Target: AAA+ ATPase domain-containing protein

Target sequence: MRHSFVVLTGASGSGKTAIAQKFERLYPQVRVFRFDTIGVPSAEIMATYGPGHQPGGSWQRAMTLEWFARIEPHIRQGKQVLFEGQMRLAFIREAMAEQNLRPHIVLIDCDDTTRAARLTGERWQPELATAQMMGWARYLREEAEALGAEIFDTSRLSLEASTAHVAALFGLISR

Starting minibinder sequence: MDSPEEQAERLAEYFYNFYVKGRDLSKEEIIVAAENLVVEFPHFSDTVLAKFLRIIEEFVKSR

In silico complex, binder last:
Amino acid sequence: MRHSFVVLTGASGSGKTAIAQKFERLYPQVRVFRFDTIGVPSAEIMATYGPGHQPGGSWQRAMTLEWFARIEPHIRQGKQVLFEGQMRLAFIREAMAEQNLRPHIVLIDCDDTTRAARLTGERWQPELATAQMMGWARYLREEAEALGAEIFDTSRLSLEASTAHVAALFGLISR
Amino acid sequence: MDSPEEQAERLAEYFYNFYVKGRDLSKEEIIVAAENLVVEFPHFSDTVLAKFLRIIEEFVKSR
């Protein structure tokens, strides 16, 4: 099956950002959006979303809806779109319904050992290799399983192989 | 526009004001709270989140 709109979600260290970056270089005809380009709002604005200890909250929800609104006209224009970010699948599904869009959703995932090694090693972000980050990854994995979303495990795959998987979803290469 | 350093400092100010200020927290409790905040807002860039945690680690060392 060939898709024109693909959403990559996943916790830090899954490889999703590296995939999106390489994909963008290899396939400039595809419009790539990254969730984190929205930036960190002022403390006043963040306070309106309240504190919490649960992965993802009202800020993530609001910005997922906003991103889908930004993406919608590109889809209507017939563009191929790749959107990458850390998002609960529930929020993606809500945004899909609001904009009447039907992306193929992929959870880009890896096991805890691989995630920790990537974060502490090549990424030089050992601060992110926490039990809390592993819990967020597990939350997304459980959500994807419950909703029947595609889970793509990068634990034993090169960046090249992982990027090829995403390209095949668009029909840009044969599988 | 906003550099990753500026964004991380903004997040650190938010964290201090809403999670630390006026509370009697141990160094370990402050670190755990910051790590919990990261997964409340995991959708910010990993660069910003890592810098945020480094700022909090330095804050804790200076106490």
């Amino acid at each position: 099956m060939r898709h024109s709109f693909v959403v990559l979600t996943g916790a830090s260290g899954s490889g999703k950002t590296a995939i999106a970056q390489k994909f963008e270089r290899l396939y400039p005809q595809v419009r790539v959006f990254r969730f984190d380009t929205i930036g960190v709002p002022s403390a006043e604005i963040m306070a309106t979303y309240g504190p919490g200890h649960q992965p993802g909250g009202s800020w993530q929800r609001a910005m997922t809806l906003e991103w889908f609104a930004r993406i919608e006209p590109h889809i209507r224009q017939g563009k191929q779109v790749l959107f990458e970010g850390q998002m609960r699948l529930a929020f993606i599904r809500e945004a899909m319904a609001e904009q009447n869009l039907r992306p193929h959703i992929v959870l880009i995932d890896c096991d805890d050992t691989t995630r920790a090694a990537r974060l502490t090693g090549e990424r030089w972000q050992p601060e992110l290799a926490t039990a809390q980050m592993m819990g967020w990854a597990r939350y997304l994995r459980e959500e994807a399983e419950a909703l029947g979303a595609e889970i793509f495990d990068t634990s034993r795959l090169s960046l090249e192989a992982s990027t090829a998987h995403v390209a095949a979803l668009f029909g840009l290469i044969s599988r | 526009m906003d550099s990753p350093e500026e964004q991380a400092e903004r997040l650190a100010e938010y964290f201090y004001n809403f999670y630390v200020k006026g509370r009697d927290l141990s160094k370990e409790e402050i670190i755990v709270a910051a790590e919990n905040l990261v997964v409340e807002f995991p959708h910010f860039s990993d660069t910003v989140l890592a810098k945020f945690l480094r700022i909090i680690e330095e804050f804790v060392k200076s106490r």

All structures and binding changes below came from a computational model's assessment of each variant's interface, and none was measured.

## Round 1: Q7R/R10A

Q7R/R10A appeared to impair predicted binding to the target. In the starting design, Q7 and R10 on the binder's first helix both hydrogen-bonded to the backbone of target V40. R7 still lay against V40 but made no such bond, and A10 had no steady contact. Losing these bonds plausibly explained the decline, although the blame could not be divided between the mutations.

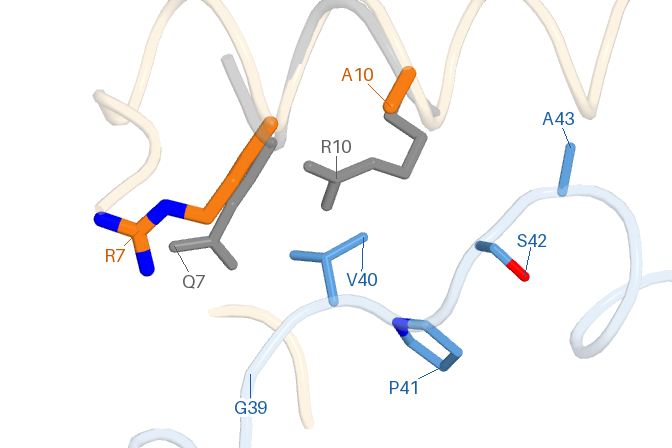
Q7R/R10A near target V40 and S42, with old side chains in gray, new ones in orange and target residues in blue. Only one of the repeated predictions is pictured each time, with dashes for its possible hydrogen bonds; the discussion ignores those that don't recur across predictions.

## Round 2: N36H/E40H

The predicted outcome of N36H/E40H for engagement of the target was essentially no change. On the binder's second helix, H36 only grazed target Q132, to which N36 had hydrogen-bonded. H40 stayed against target P51 but lacked E40's bonds to the backbone of target G52 and H53. Those polar contacts therefore seemed dispensable, and the starting design was retained.

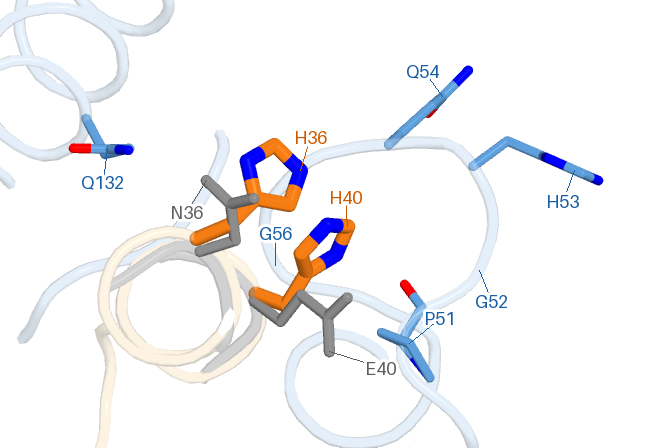
N36H/E40H beside target P51, G52, H53 and Q132.

## Round 3: V38H

With V38H included, the binder was expected to fall far short of the best design so far. V38, on the second helix, had only brushed target L128 and M133. The histidine pressed against target Q132 and M133, while binder V39 lost M133, and binder Y19 and F44 lost target P51 and G39, respectively. A larger, polar ring beside this partly hydrophobic patch may have unsettled the surrounding fit.

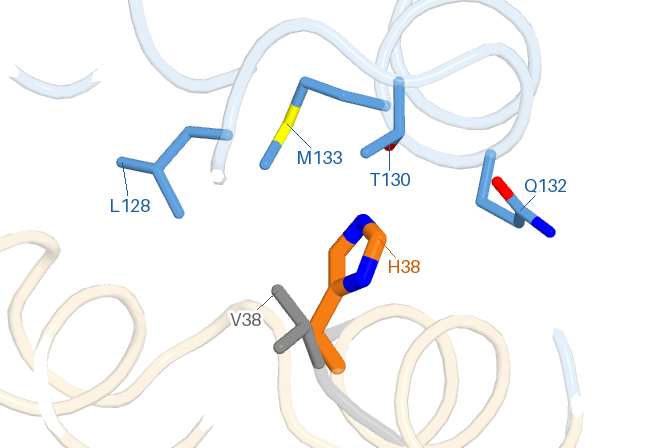
V38H with target L128, T130, Q132 and M133.

## Round 4: Y19L/V39N

Y19L/V39N on the binder: predicted binding went down against the best design so far. On the first helix, L19 lost the tyrosine's contact with target P51. On the second, V39 had nestled against target Q132, M133 and W136 and shared a backbone hydrogen bond with target G56, whereas N39 kept only Q132. A polar amide probably suited the methionine and tryptophan poorly, though Y19L may also have contributed.

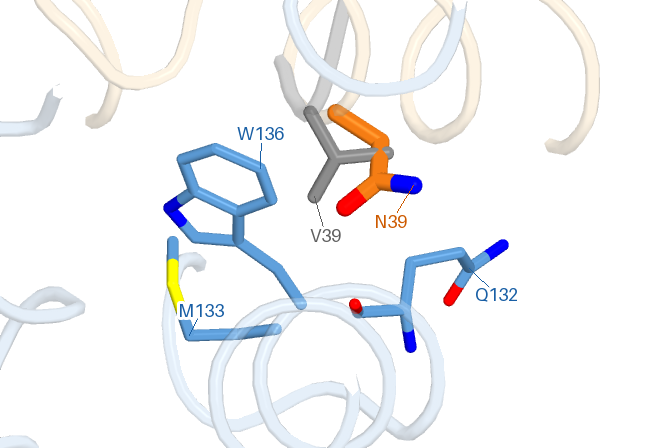
V39N facing target Q132, M133 and W136.

## Round 5: V32L/D46N

V32L/D46N appeared to weaken binding in the model. Binder position 32, on the second helix, skimmed target Q132 with either side chain. D46, on the third helix, had hydrogen-bonded to target S12 and Q86 and formed a salt bridge with target R123. The similarly sized but neutral N46 kept the S12 bond and lost the Q86 bond and the bridge, making the missing charge the likelier cause.

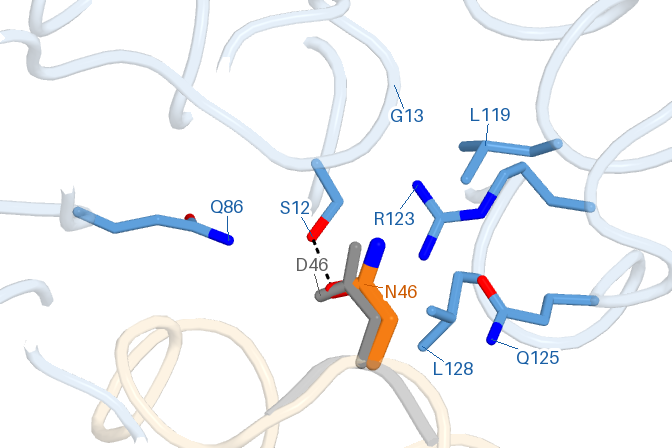
D46N among target S12, Q86, R123 and L128.

## Round 6: Y14F/E40D

The computed outcome of Y14F/E40D for target engagement was an improvement, and both mutations were carried forward. On the first helix, F14 covered target A43, M46 and A47 just as the tyrosine had, suggesting that this nonpolar surface had no need of a hydroxyl. The shorter D40 left target P51, G52 and H53 for light contact with Q54, G56 and G57. The contacts alone did not explain the gain.

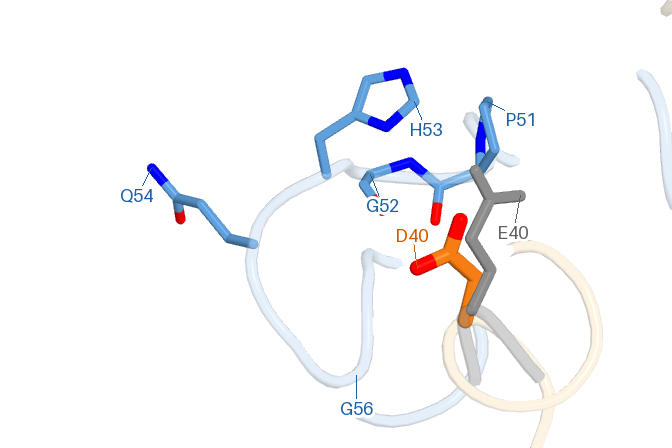
E40D beside target P51, G52, H53, Q54 and G56.

## Round 7: F44L

As long as it carried F44L, the binder was predicted to underperform the best design so far. From the loop between the binder's second and third helices, F44 had spread across target G39, V40, P41, M46 and W59. Leucine reached only V40. Binder F41 picked up target M46, but the broad aromatic ring apparently filled this hydrophobic site better than a smaller, branched side chain.

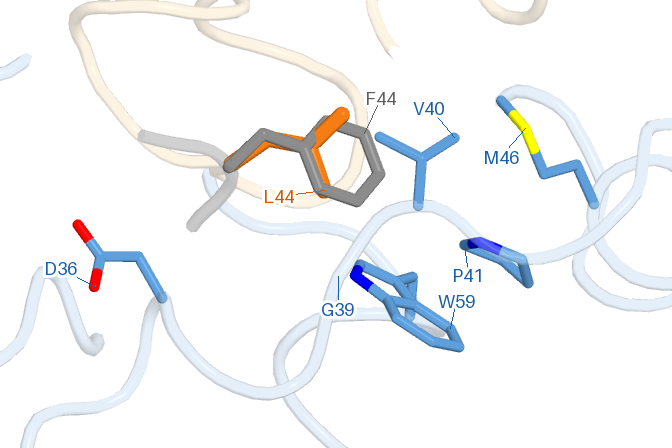
F44L with target G39, V40, P41, M46 and W59.

## Round 8: D46F

D46F on the binder: modelled binding fell far below the best design so far. The aspartate had bonded to target S12, paired with R123 and rested against L128. The variant could not be placed reliably on the target, so its contacts were unknown. Phenylalanine offers neither a charge nor a side-chain hydrogen bond, and its bulk was probably a further burden in this polar site.

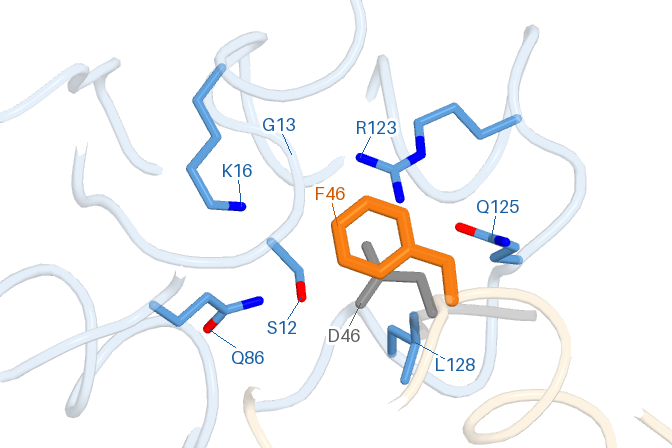
D46F laid onto the earlier design's pose, near target S12, Q86, R123 and L128.

## Round 9: N36L/D40M

N36L/D40M appeared to reduce predicted binding. L36 still touched target Q132 but could not hydrogen-bond to it, and M40 moved onto target P51, away from the aspartate's place near Q54, G56 and G57. Since the Q132 bond had gone without evident cost in round 2, removing D40 was the more likely cause, though this pair did not isolate it.

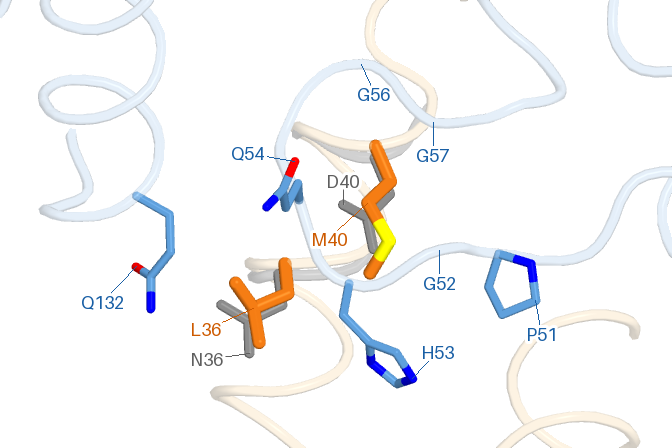
N36L/D40M near target P51, Q54, G56 and Q132.

## Round 10: V32A/L53F

For V32A/L53F, the predicted result was a large loss of target engagement. A32 gave up a faint contact with target Q132. On the third helix, F53 added target L128 to the leucine's contact with E127. In the binder's loop, P42 shifted from target W136 to W59, and H43 lost target F35. The bulkier ring may have displaced the binder, but an effect of V32A could not be excluded.

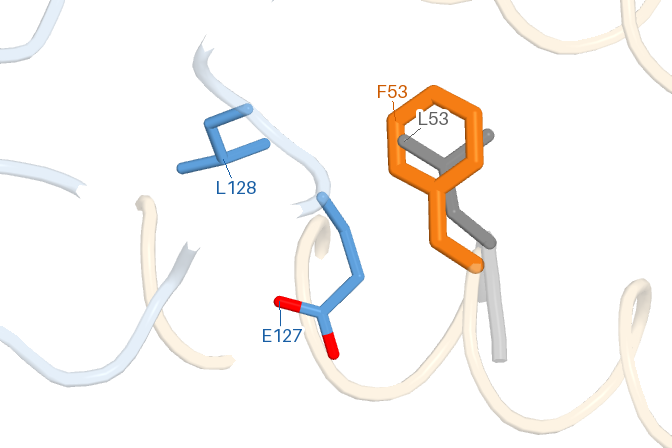
L53F beside target E127 and L128.

## Round 11: F14L/P42F

With F14L/P42F in place, the binder was expected to trail the best design so far by a wide margin. L14 retained target M46 and A47 but lost A43. In the loop, where P42 had touched only target W136, F42 also reached Q132 and M133, and its backbone bonded to target Q86. These added contacts did not explain the drop; crowding at position 42 and thinner coverage at position 14 were both possible.

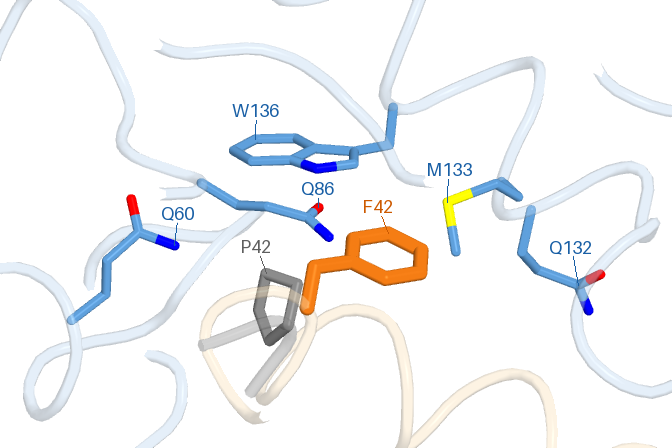
P42F among target Q86, Q132, M133 and W136.

## Round 12: Q7V

Q7V on the binder: computed binding was down relative to the best design so far. Valine stayed against target V40, but its nonpolar side chain could not replace the glutamine's hydrogen bond to that residue's backbone. Binder R10 also lost its own V40 bond and its contact with target S42, suggesting that Q7 helped position this end of the first helix.

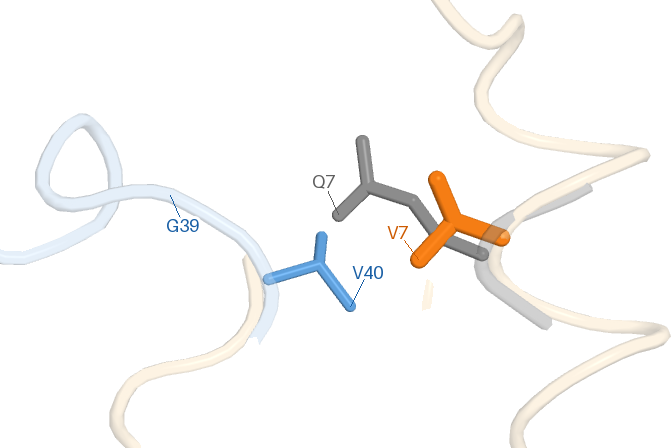
Q7V next to target G39 and V40.

## Round 13: D40E

D40E appeared to impair binding in the prediction. The restored glutamate lay against target G52 instead of skimming Q54, G56 and G57. Farther away, binder Q7 lost its bond to target V40, and binder P42 lost target W136. With charge unchanged and F14 still present, this reversal indicated that the shorter acid itself mattered, perhaps because it fitted more easily beside the target's glycine-rich loop.

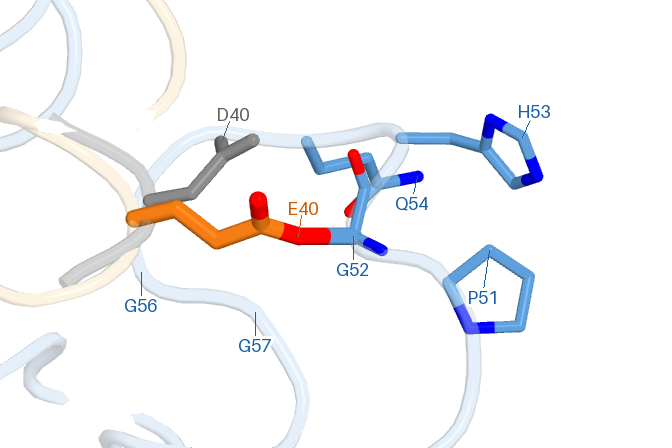
D40E beside target G52, Q54, G56 and G57.

## Round 14: P42A

The modelled outcome of P42A was better engagement of the target, and the mutation was kept alongside Y14F/E40D. Alanine preserved the proline's contact with target W136, settled against target Q86 and hydrogen-bonded to it through the binder's backbone. Some contacts lapsed, including binder F14 with target A47. F42 had also made the Q86 bond in round 11, so the benefit may have depended on combining a small side chain with a backbone freed from proline's ring.

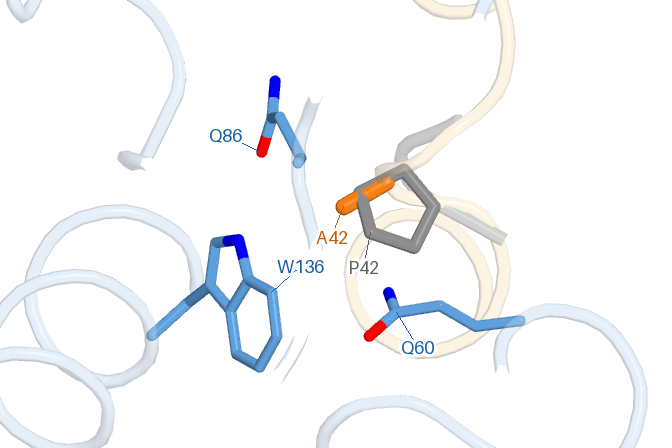
P42A with target Q60, Q86 and W136.

## Round 15: R10F

With R10F included, the binder was predicted to track the best design so far closely. Phenylalanine traded the arginine's bond to target V40 and contact with S42 for nonpolar contact with V40, A43 and M46. Binder Q7 let go of target V40, while binder F14 regained target A43 and A47. Hydrophobic contact seemed to offset the lost hydrogen bonds, and the mutation was not carried forward.

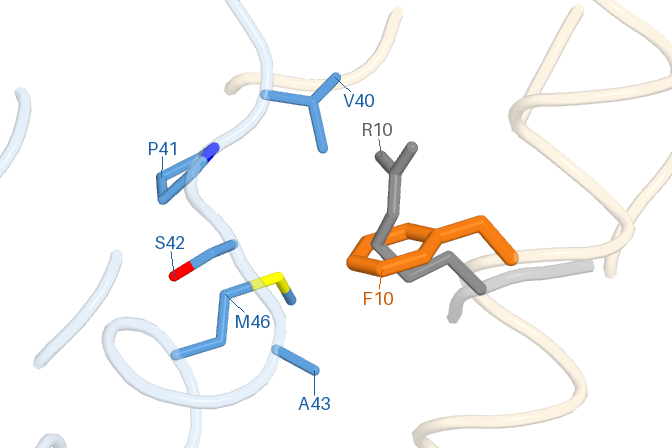
R10F near target V40, S42, A43 and M46.

## Round 16: Q7I

Q7I on the binder: predicted binding dropped below the best design so far. Like valine, isoleucine touched target V40 without bonding to its backbone, and binder R10 again lost its hold on target V40 and S42. Unlike in round 15, no new hydrophobic contact replaced the bonds, which probably accounted for the difference.

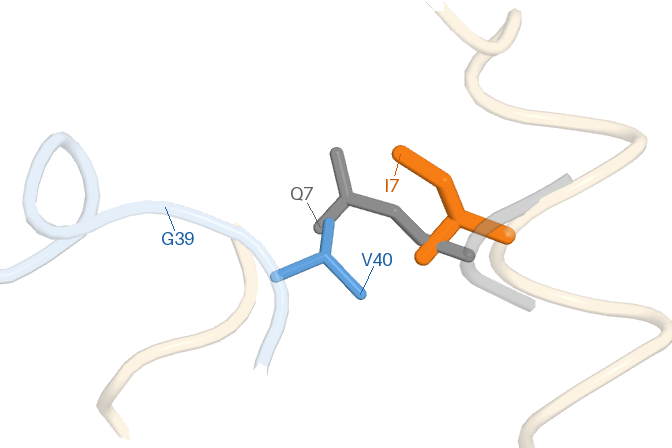
Q7I next to target G39 and V40.

## Round 17: V39F/D46S

V39F/D46S appeared to impair predicted binding severely, and the model found no dependable arrangement for the complex. Binder V39 had fitted against target Q132 and W136, where phenylalanine may have been too large. Serine could not reproduce the salt bridge from binder D46 to target R123. The result agreed with the other replacements of D46, but either mutation could have been responsible.

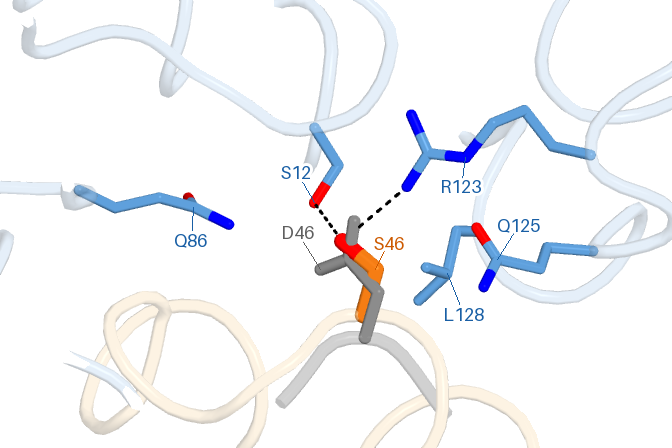
D46S near target S12, Q86, R123 and L128.

## The final design and what the target favored

The best design overall came from round 14. It carried Y14F/E40D/P42A and was predicted to bind far better than the starting design, with a confidently modelled interface.

Final sequence: MDSPEEQAERLAEFFYNFYVKGRDLSKEEIIVAAENLVVDFAHFSDTVLAKFLRIIEEFVKSR

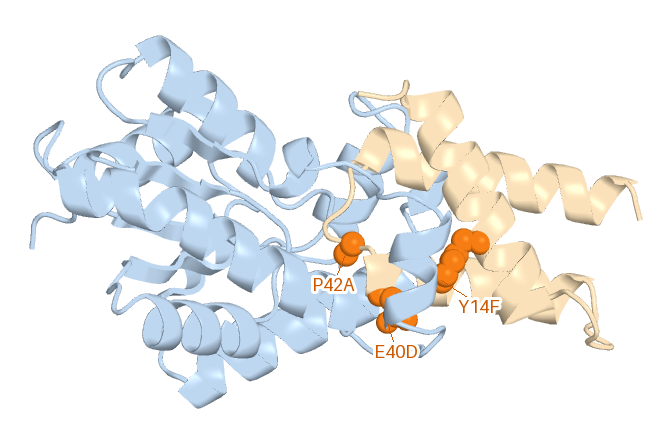
The whole final complex, with the target in pale blue, the binder in pale orange and the Y14F/E40D/P42A side chains as orange spheres.

The predictions favored a binder anchored by the stretch from position 39 to 46. Single mutations supported a short acid at 40 near target Q54, a small alanine at 42 against target Q86 and W136, and an aromatic ring at 44 over target G39, V40 and P41. Aspartate at 46 paired with target R123, and every variant that replaced it did worse. Binder F41 and H43 lay against target W59 but were never varied.

On the first helix, the predictions favored glutamine at 7, bonded to the backbone of target V40, while position 10 accepted either arginine or phenylalanine. Support for an aromatic residue at 14, against target M46, and a compact hydrophobic one at 39, against target W136, came only from paired mutations.

The changes to avoid, on these predictions, were removing the charge at binder position 46, shrinking the ring at 44 to leucine, lengthening the acid at 40, and placing a branched nonpolar residue at 7 or histidine at 38. Phenylalanine at 39, 42 or 53 also warranted caution, since each accompanied a large predicted loss, although always alongside a second mutation.